Shaping a nanobody against a gammaproteobacterial protein

Our target is a putative cytoplasmic protein from Gammaproteobacteria, or possibly one domain of it. The site we are looking at is mostly helical and mixes aromatic side chains with charged ones.

Here is the target: MSSGCGFPGAPASPALTPGCYGCTAPPGVADNVITEVFMQYSNQQRARVIHVEESDRLSFLPYLFGDDFMIAEMQVYALASKMITGYEGGFWHFIRLPDGGGYMMPDCGPVHLVNSENWFDRTVSADAAGIILTSLAINRRLWAHHDCDNAALTHLFRKRDAQLWSHIEFHPECNEIYAALD

And here is the starting nanobody: QVQLQESGGGLVQAGGSLRLSCAASGRTKFLRYMGWFRQAPGKEREFVAAINLKDGGTYDADSVKGRFAISRDNAKNTVYLQMNSLKPEDTAVYYCAARHGKFPDFAPESFLYWGQGTQVTVSS

Predicted structure:
């Protein structure tokens, strides 16, 4: 349903040093300072993740999902409707990973997300939910492309899957994301 | 993080057998696949075998099918590679690797965790 509008605006991405935007808090810092430092790292983590600007929204999903982008986008929204309690649509952010790939993220507060296949039933941040739902969509589309012998899209989606898993490793909610995707 | 430690490598005559072990430690609960790759000098790292840690399904490269068998011990987070009928061509450094994700993709780039490797040398 909802897509951003925009022009591909990101120049060739500079190589960004990967990092964990929740694991670098300095020792001994007070709780409120630690929270603000983590929020600054999360904002500077836009140097580790890149929030796709409105002018670049139309080009991002074709970059992420290739020619399959309309179906893959619809799969993310279908999964959100199925798995987020009380989901009523809304705006979605597009997030670019500096080492390649990315994900979609709903514009909301924390969500109650349920995966009935593995009994996951927890509240997670919108960022974690977006990663979970994008990863599930990538997996569904990867199998579809594989089963139809579409080598180019299979290769693309394998790469996007690996890129997202590499990002998950350093996410502050990695244990919740792992559990949801199990 | 997950740490992988290989053992069991060594020198063996052609036709012989070896059993490699890989012990996984750390955050292992959600690993989906563990497996083995090998790399001979001057060659690309190649897939050997993998096992699905949820259902026990196994996958073998054609070059080792019928000679190598992967297995695991659930209680110890350890996988094994039984290598029989070894040939000089099997000489390589063998790496244990592990990954998340349900799709059975055994390209090296899809594996997030790697061991240090263990040398297997098969003499004529």
């Amino acid at each position: 349903m909802s897509s951003g509008c925009g022009f591909p605006g990101a120049p060739a991405s500079p190589a960004l040093t990967p990092g964990c935007y929740g694991c670098t808090a300095p020792p001994g810092v007070a709780d409120n300072v630690i929270t603000e430092v983590f929020m600054q790292y999360s904002n500077q983590q836009r140097a580790r993740v890149i929030h796709v600007e409105e002018s670049d929204r139309l080009s991002f999903l074709p970059y992420l999902f290739g020619d399959d982008f309309m179906i893959a986008e619809m799969q993310v929204y279908a999964l959100a409707s199925k798995m987020i309690t009380g989901y009523e649509g809304g705006f979605w952010h597009f997030i670019r990973l500096p080492d390649g790939g990315g994900y979609m993220m709903p514009d909301c507060g924390p969500v109650h997300l349920v995966n009935s296949e593995n009994w996951f039933d927890r509240t997670v941040s919108a960022d974690a939910a977006g990663i979970i739902l994008t990863s599930l969509a990538i997996n569904r589309r990867l199998w579809a492309h594989h089963d139809c012998d579409n080598a180019a899209l299979t290769h693309l989606f394998r790469k996007r899957d690996a890129q997202l898993w590499s990002h998950i490793e350093f996410h502050p909610e990695c244990n919740e994301i792992y559990a949801a995707l199990d | 993080q997950v740490q992988l430690q290989e053992s069991g490598g060594g020198l063996v005559q052609a036709g012989g057998s070896l059993r490699l072990s890989c012990a996984a430690s750390g955050r292992t609960k959600f690993l989906r696949y563990m497996g083995w790759f090998r790399q001979a000098p001057g060659k690309e790292r190649e897939f050997v075998a993998a096992i699905n840690l949820k259902d026990g399904g196994t996958y073998d490269a054609d070059s080792v099918k019928g000679r190598f068998a992967i297995s695991r011990d659930n209680a110890k987070n350890t996988v094994y590679l039984q290598m029989n009928s070894l040939k000089p061509e099997d000489t390589a450094v063998y790496y244990c690797a592990a990954r998340h994700g349900k799709f059975p993709d055994f390209a090296p780039e899809s594996f997030l965790y790697w061991g240090q490797g263990t040398q297997v040398t098969v003499s004529s």

The effects we will discuss, structures and outcomes alike, come from a prediction model rather than measurement, and real binding may differ. Numbering runs sequentially along each chain, without an antibody scheme, so any number above 124 belongs to the target. Every mutation is in the nanobody, whose binding loops are CDR1, CDR2 and CDR3. Each mutant is built on the running best and compared with it, beginning with the starting design.

1. We begin with lysine 54 to tryptophan in CDR2, plus proline 104 to alanine and tyrosine 113 to leucine in CDR3. Lys54 forms a salt bridge with target Asp182, Pro104 rests against Trp143, and Tyr113 hydrogen-bonds to Glu169. Predicted affinity is far lower. The model cannot place this mutant reliably, perhaps because several separate footholds change at once.

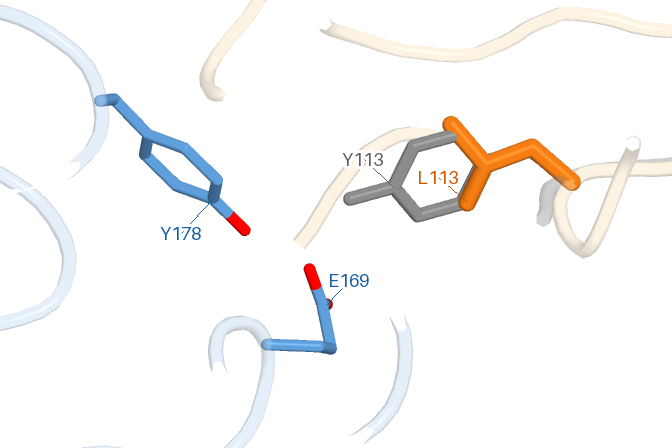
Tyrosine 113 to leucine is overlaid on the earlier pose, with the old side chain gray, the new one orange, and target Glu169 and Tyr178 blue. Throughout, dashed lines are the polar contacts of just the one model drawn; the discussion ignores those that don't recur across predictions.

2. Next comes leucine 112 to asparagine, at a CDR3 position lying against target Ser166 and Glu169. The mutation is predicted to be damaging. Asn112 only grazes Ala162, Trp165 and Ser166, the nanobody shifts, and its Gln1 meets target Phe170. A small polar amide probably fills this space less well than leucine.

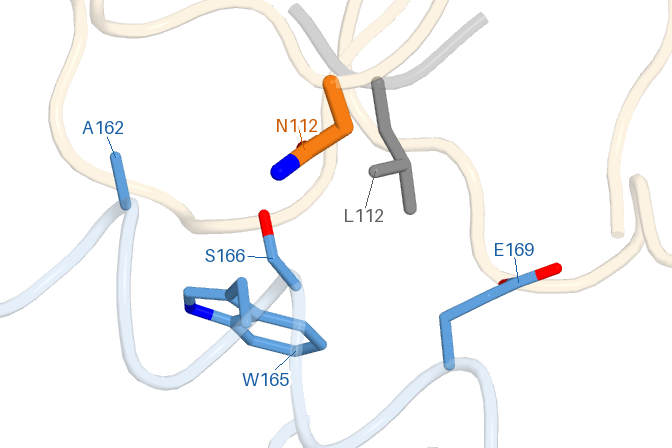
Leucine 112 to asparagine appears beside target Ala162, Trp165, Ser166 and Glu169.

3. Now take histidine 100 to arginine in CDR3, where the histidine sits against target Trp165 and Tyr178. Predicted affinity is higher, and this becomes the running best. The pose adjusts, but Arg100 keeps the same partners. Its flat, positively charged tip plausibly suits their electron-rich rings, an attraction known as a cation–pi interaction.

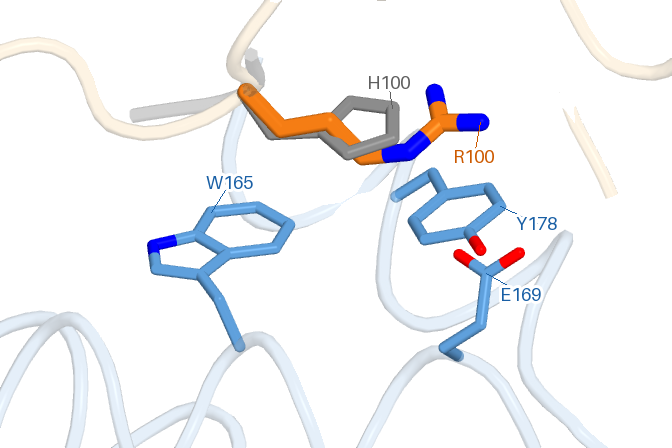
Histidine 100 to arginine is shown with target Trp165, Glu169 and Tyr178.

4. Next door is glycine 101 to asparagine. The glycine only brushes target Asp161 and Trp165. Here predicted affinity is lower. Asn101 leans on Trp165 and hydrogen-bonds to Asp161, while the nanobody's Arg99 loses its salt bridge to that same aspartate. In this setting, the new contacts apparently fail to repay the loss.

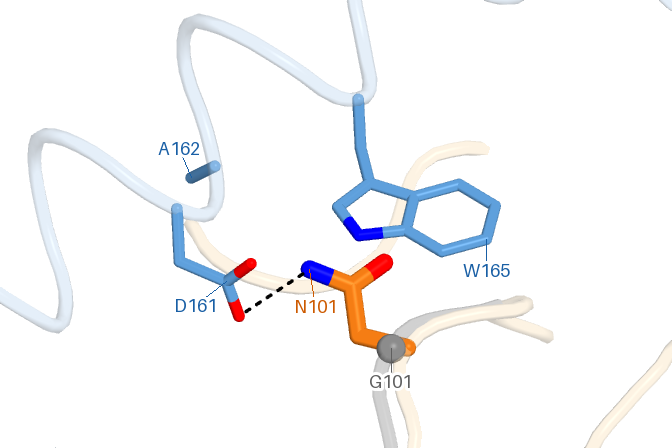
Glycine 101 to asparagine is shown with target Asp161, Ala162 and Trp165.

5. This mutant combines phenylalanine 103 to tryptophan, proline 104 to phenylalanine and tyrosine 113 to asparagine, all in CDR3. Phe103 nestles against target Leu142, Trp143 and His146, Pro104 against Trp143, and Tyr113 against Glu169. The set is predicted to be damaging. Trp103 keeps its partners, but Phe104 finds no stable contact, and Asn113 retains the hydrogen bond without the packing. Those losses may outweigh a new salt bridge from binder Lys102 to target Glu117.

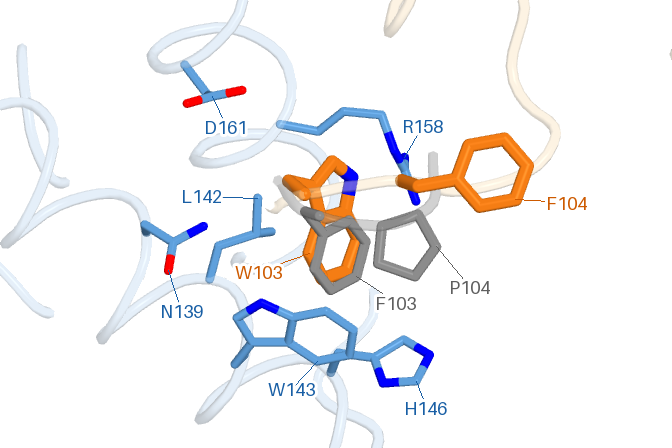
Phenylalanine 103 to tryptophan and proline 104 to phenylalanine appear near target Leu142, Trp143 and His146.

6. Consider arginine 27 to alanine in CDR1, with arginine 100 to lysine and leucine 112 to phenylalanine. Arg27 hydrogen-bonds to target Asn175, Arg100 lies against Trp165 and Tyr178, and Leu112 touches Ser166. Predicted affinity is much lower. The nanobody moves and Ala27 loses contact, although Lys100 adds bonds to Glu169 and Tyr178, and Phe112 reaches Glu169 and Phe170. Extra contacts evidently guarantee nothing, and we cannot single out a culprit.

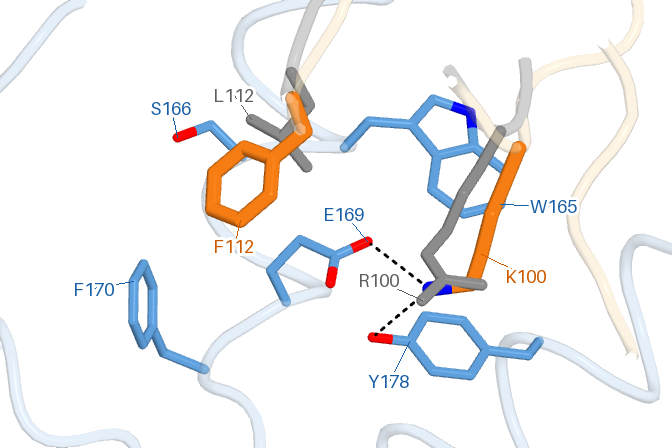
Leucine 112 to phenylalanine and arginine 100 to lysine appear with target Trp165, Glu169, Phe170 and Tyr178.

7. Within CDR3, we have arginine 100 to tryptophan, lysine 102 to serine and aspartate 105 to tryptophan. Arg100 contacts the target's aromatic pair, Trp165 and Tyr178; Lys102 skims Asn139 and nearby residues; Asp105 forms a salt bridge with Arg158. Together they give lower predicted affinity. Both tryptophans preserve the packing and Ser102 hydrogen-bonds to Asn139, but the bridges to Arg158 and from binder Arg99 to Asp161 disappear. Lost charge pairing is a likely cost.

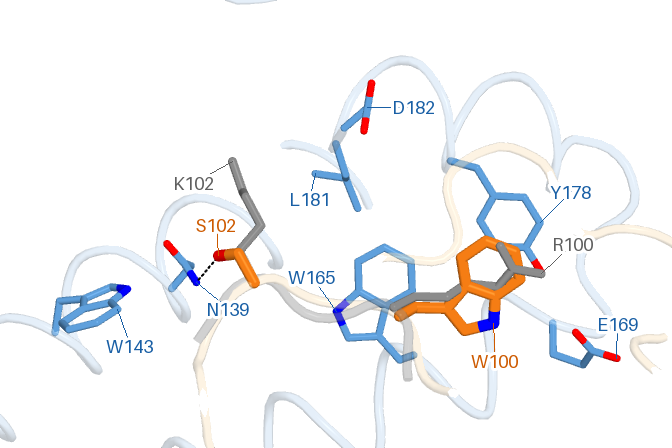
Arginine 100 to tryptophan and lysine 102 to serine appear with target Asn139, Trp165 and Tyr178.

8. Over in CDR1 is phenylalanine 30 to tyrosine, where the ring rests on target Tyr178, Ala179 and Asp182. This is predicted to be tolerated, with essentially no change, and the running best keeps Phe30. Tyr30 touches the same residues, suggesting that the ring does the work and the hydroxyl adds little.

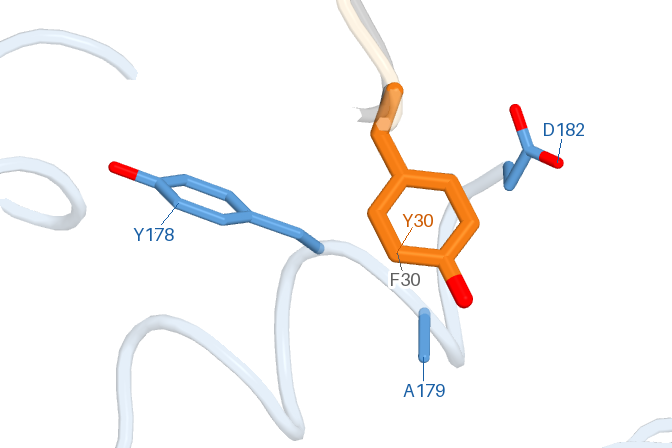
Phenylalanine 30 to tyrosine is shown with target Tyr178, Ala179 and Asp182.

9. What about arginine 100 to isoleucine, replacing the side chain that lies against target Trp165 and Tyr178? It is predicted to be severely damaging. Ile100 still touches both rings, so the contacts alone do not explain this. A short, branched, neutral side chain presumably cannot reproduce arginine's attraction to them.

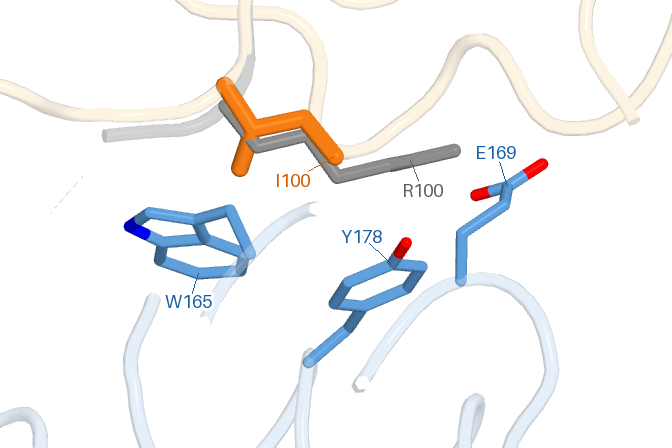
Arginine 100 to isoleucine is shown with target Trp165, Glu169 and Tyr178.

10. Here we combine arginine 32 to histidine in CDR1 with arginine 100 to phenylalanine and glutamate 109 to methionine in CDR3. Arg32 pairs with target Asp182, Arg100 meets the aromatic pair, and Glu109 hardly reaches Ala162. Predicted affinity ends up far lower. Phe100 keeps both partners and Met109 touches Lys159, but His32 disengages. Binder Lys54 and Lys102 pick up Asp182, seemingly too little to offset removing both arginines.

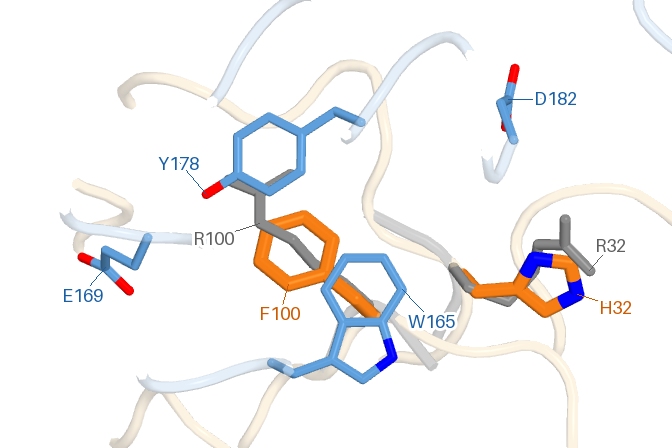
Arginine 100 to phenylalanine and arginine 32 to histidine appear with target Trp165, Tyr178 and Asp182.

11. Now we see arginine 100 to phenylalanine alone, again at target Trp165 and Tyr178. Predicted affinity is lower. Phe100 holds both contacts, and binder Arg27 and Ala107 even gain some, so the missing charge may be what matters. The previous mutant's larger drop suggests that its other mutations add a cost of their own.

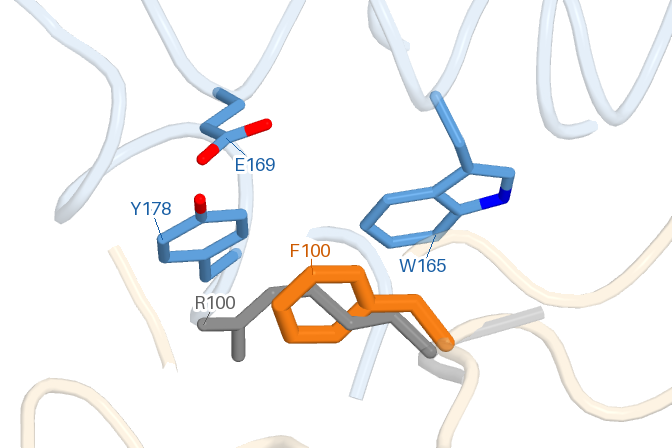
Arginine 100 to phenylalanine is shown with target Trp165, Glu169 and Tyr178.

12. This time arginine 100 to phenylalanine comes with phenylalanine 103 to methionine and proline 104 to leucine. Arg100 faces the aromatic pair, while Phe103 covers target Leu142, Trp143 and His146, with Pro104 also on Trp143. The combination is predicted to be very damaging. In a shifted pose, Phe100 keeps its partners, Leu104 takes over the patch that Met103 leaves, and binder Asp105 and Leu112 lose packing. The rearrangement probably compounds the cost of Phe100.

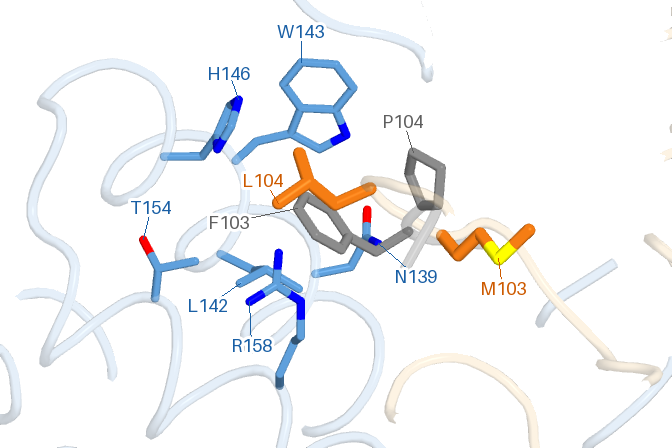
Proline 104 to leucine and phenylalanine 103 to methionine appear near target Leu142, Trp143 and His146.

13. Take phenylalanine 30 to tyrosine, arginine 100 to alanine and aspartate 105 to serine. Phe30 touches target Tyr178, Ala179 and Asp182, Arg100 touches the aromatic pair, and Asp105 pairs with Arg158. The result is lower predicted affinity. All three positions keep their neighbours, and binder Arg27 gains a salt bridge to Glu169, but Ser105 cannot form one with Arg158. Since Tyr30 alone is neutral in effect, suspicion falls on the other two.

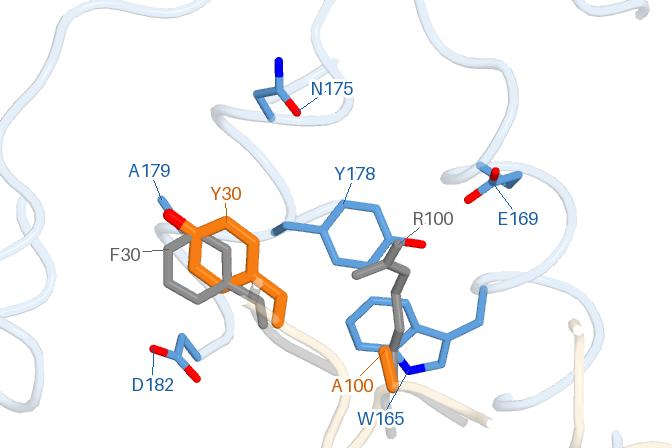
Phenylalanine 30 to tyrosine and arginine 100 to alanine appear with target Trp165, Tyr178, Ala179 and Asp182.

14. Along CDR3 come arginine 99 to aspartate, arginine 100 to glutamate and lysine 102 to isoleucine. Arg99 bridges to target Asp161, Arg100 meets the aromatic pair, and Lys102 grazes Leu136, Asn139, Leu181 and Asp182. Predicted affinity is far lower, and no dependable pose emerges. A likely reason is repulsion between the newly acidic loop and target Asp161, Glu169 and Asp182.

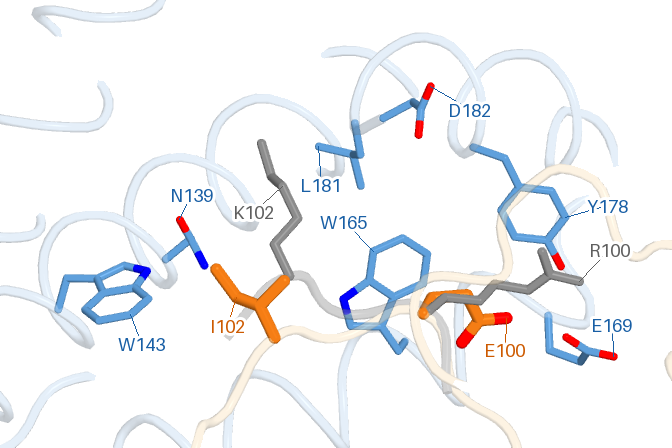
Arginine 100 to glutamate and lysine 102 to isoleucine are overlaid on the earlier pose near target Asn139, Trp165 and Tyr178.

15. We turn to glycine 101 to phenylalanine, aspartate 105 to tyrosine and tyrosine 113 to glutamate. Gly101 lightly touches target Asp161 and Trp165, Asp105 pairs with Arg158, and Tyr113 hydrogen-bonds to Glu169. These mutations are predicted to be strongly damaging. The model settles on no convincing arrangement, so we can only suspect crowding at 101, a lost salt bridge, or repulsion from Glu169.

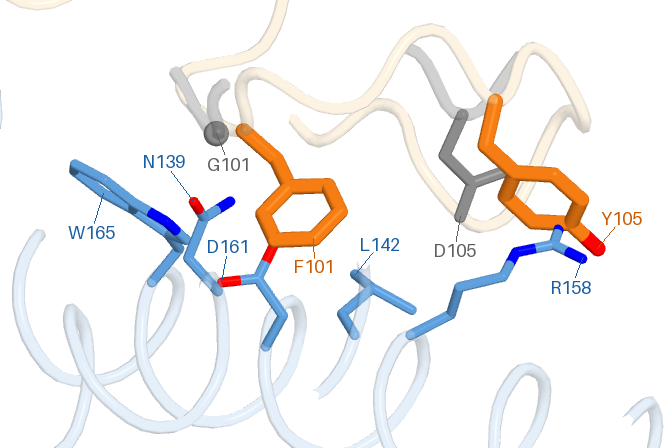
Aspartate 105 to tyrosine and glycine 101 to phenylalanine are overlaid on the earlier pose near target Arg158, Asp161 and Trp165.

16. Now consider glycine 101 to asparagine, phenylalanine 103 to tyrosine and serine 110 to methionine, all in CDR3. Gly101 brushes target Asp161 and Trp165, Phe103 covers Leu142, Trp143 and His146, and Ser110 has no lasting contact. The set is predicted to be advantageous and joins the running best. Asn101 rests on Trp165, Tyr103 touches Leu142 and hydrogen-bonds to Asp161, and Met110 lies against Arg158. The backbone of binder Lys102 gains hydrogen bonds to Asn139 and Trp143, and Pro104 reaches His146, while Arg99 loses its salt bridge and Asp105 and Leu112 lose some packing. Because Asn101 alone is unfavorable, the gain probably depends on one or both companions, perhaps through a better-seated loop.

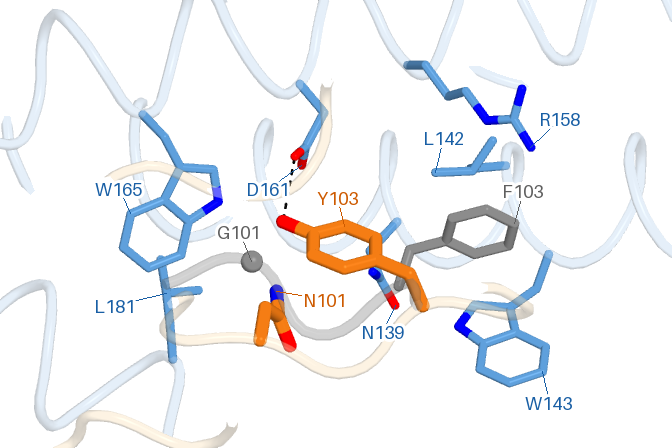
Phenylalanine 103 to tyrosine and glycine 101 to asparagine appear with target Leu142, Trp143, Asp161 and Trp165.

The best design overall therefore carries Arg100, Asn101, Tyr103 and Met110, and its predicted affinity is far higher than at the start, with a confidently modelled interface.

Here is its sequence: QVQLQESGGGLVQAGGSLRLSCAASGRTKFLRYMGWFRQAPGKEREFVAAINLKDGGTYDADSVKGRFAISRDNAKNTVYLQMNSLKPEDTAVYYCAARRNKYPDFAPEMFLYWGQGTQVTVSS

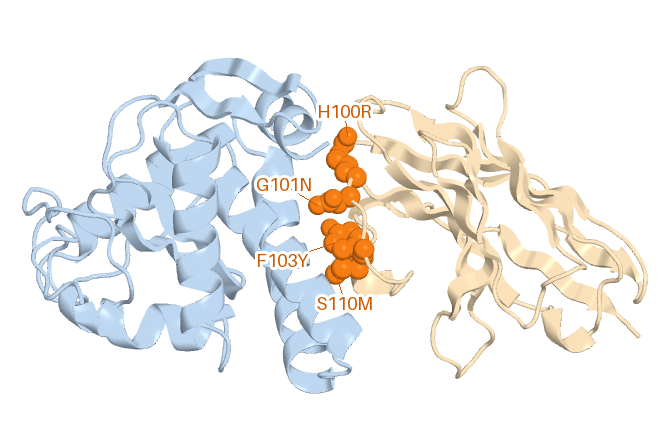
The whole complex shows the target in pale blue and the nanobody in pale orange, with side chains that differ from the start as orange spheres.

So what does this target want? Most clearly, the predictions favor arginine at binder position 100, against target Trp165 and Tyr178, where histidine, phenylalanine and isoleucine each do less well. They favor Asn101, Tyr103 and Met110 as a group, supplying packing on Trp165, a hydrogen bond to Asp161 and a flexible hydrophobic contact with Arg158. Position 30 accepts either phenylalanine or tyrosine.

Around that core, the favored design keeps Pro104 against Trp143 and His146, acidic Asp105 opposite Arg158, basic Arg32 and Lys54 at Asp182, and hydrogen bonds from Arg27 to Asn175 and Tyr113 to Glu169, though none of these is tested alone. The predictions argue against making positions 99 and 100 acidic, trading hydrophobic Leu112 for a small polar residue, introducing Asn101 by itself, or giving up a salt bridge with little in return.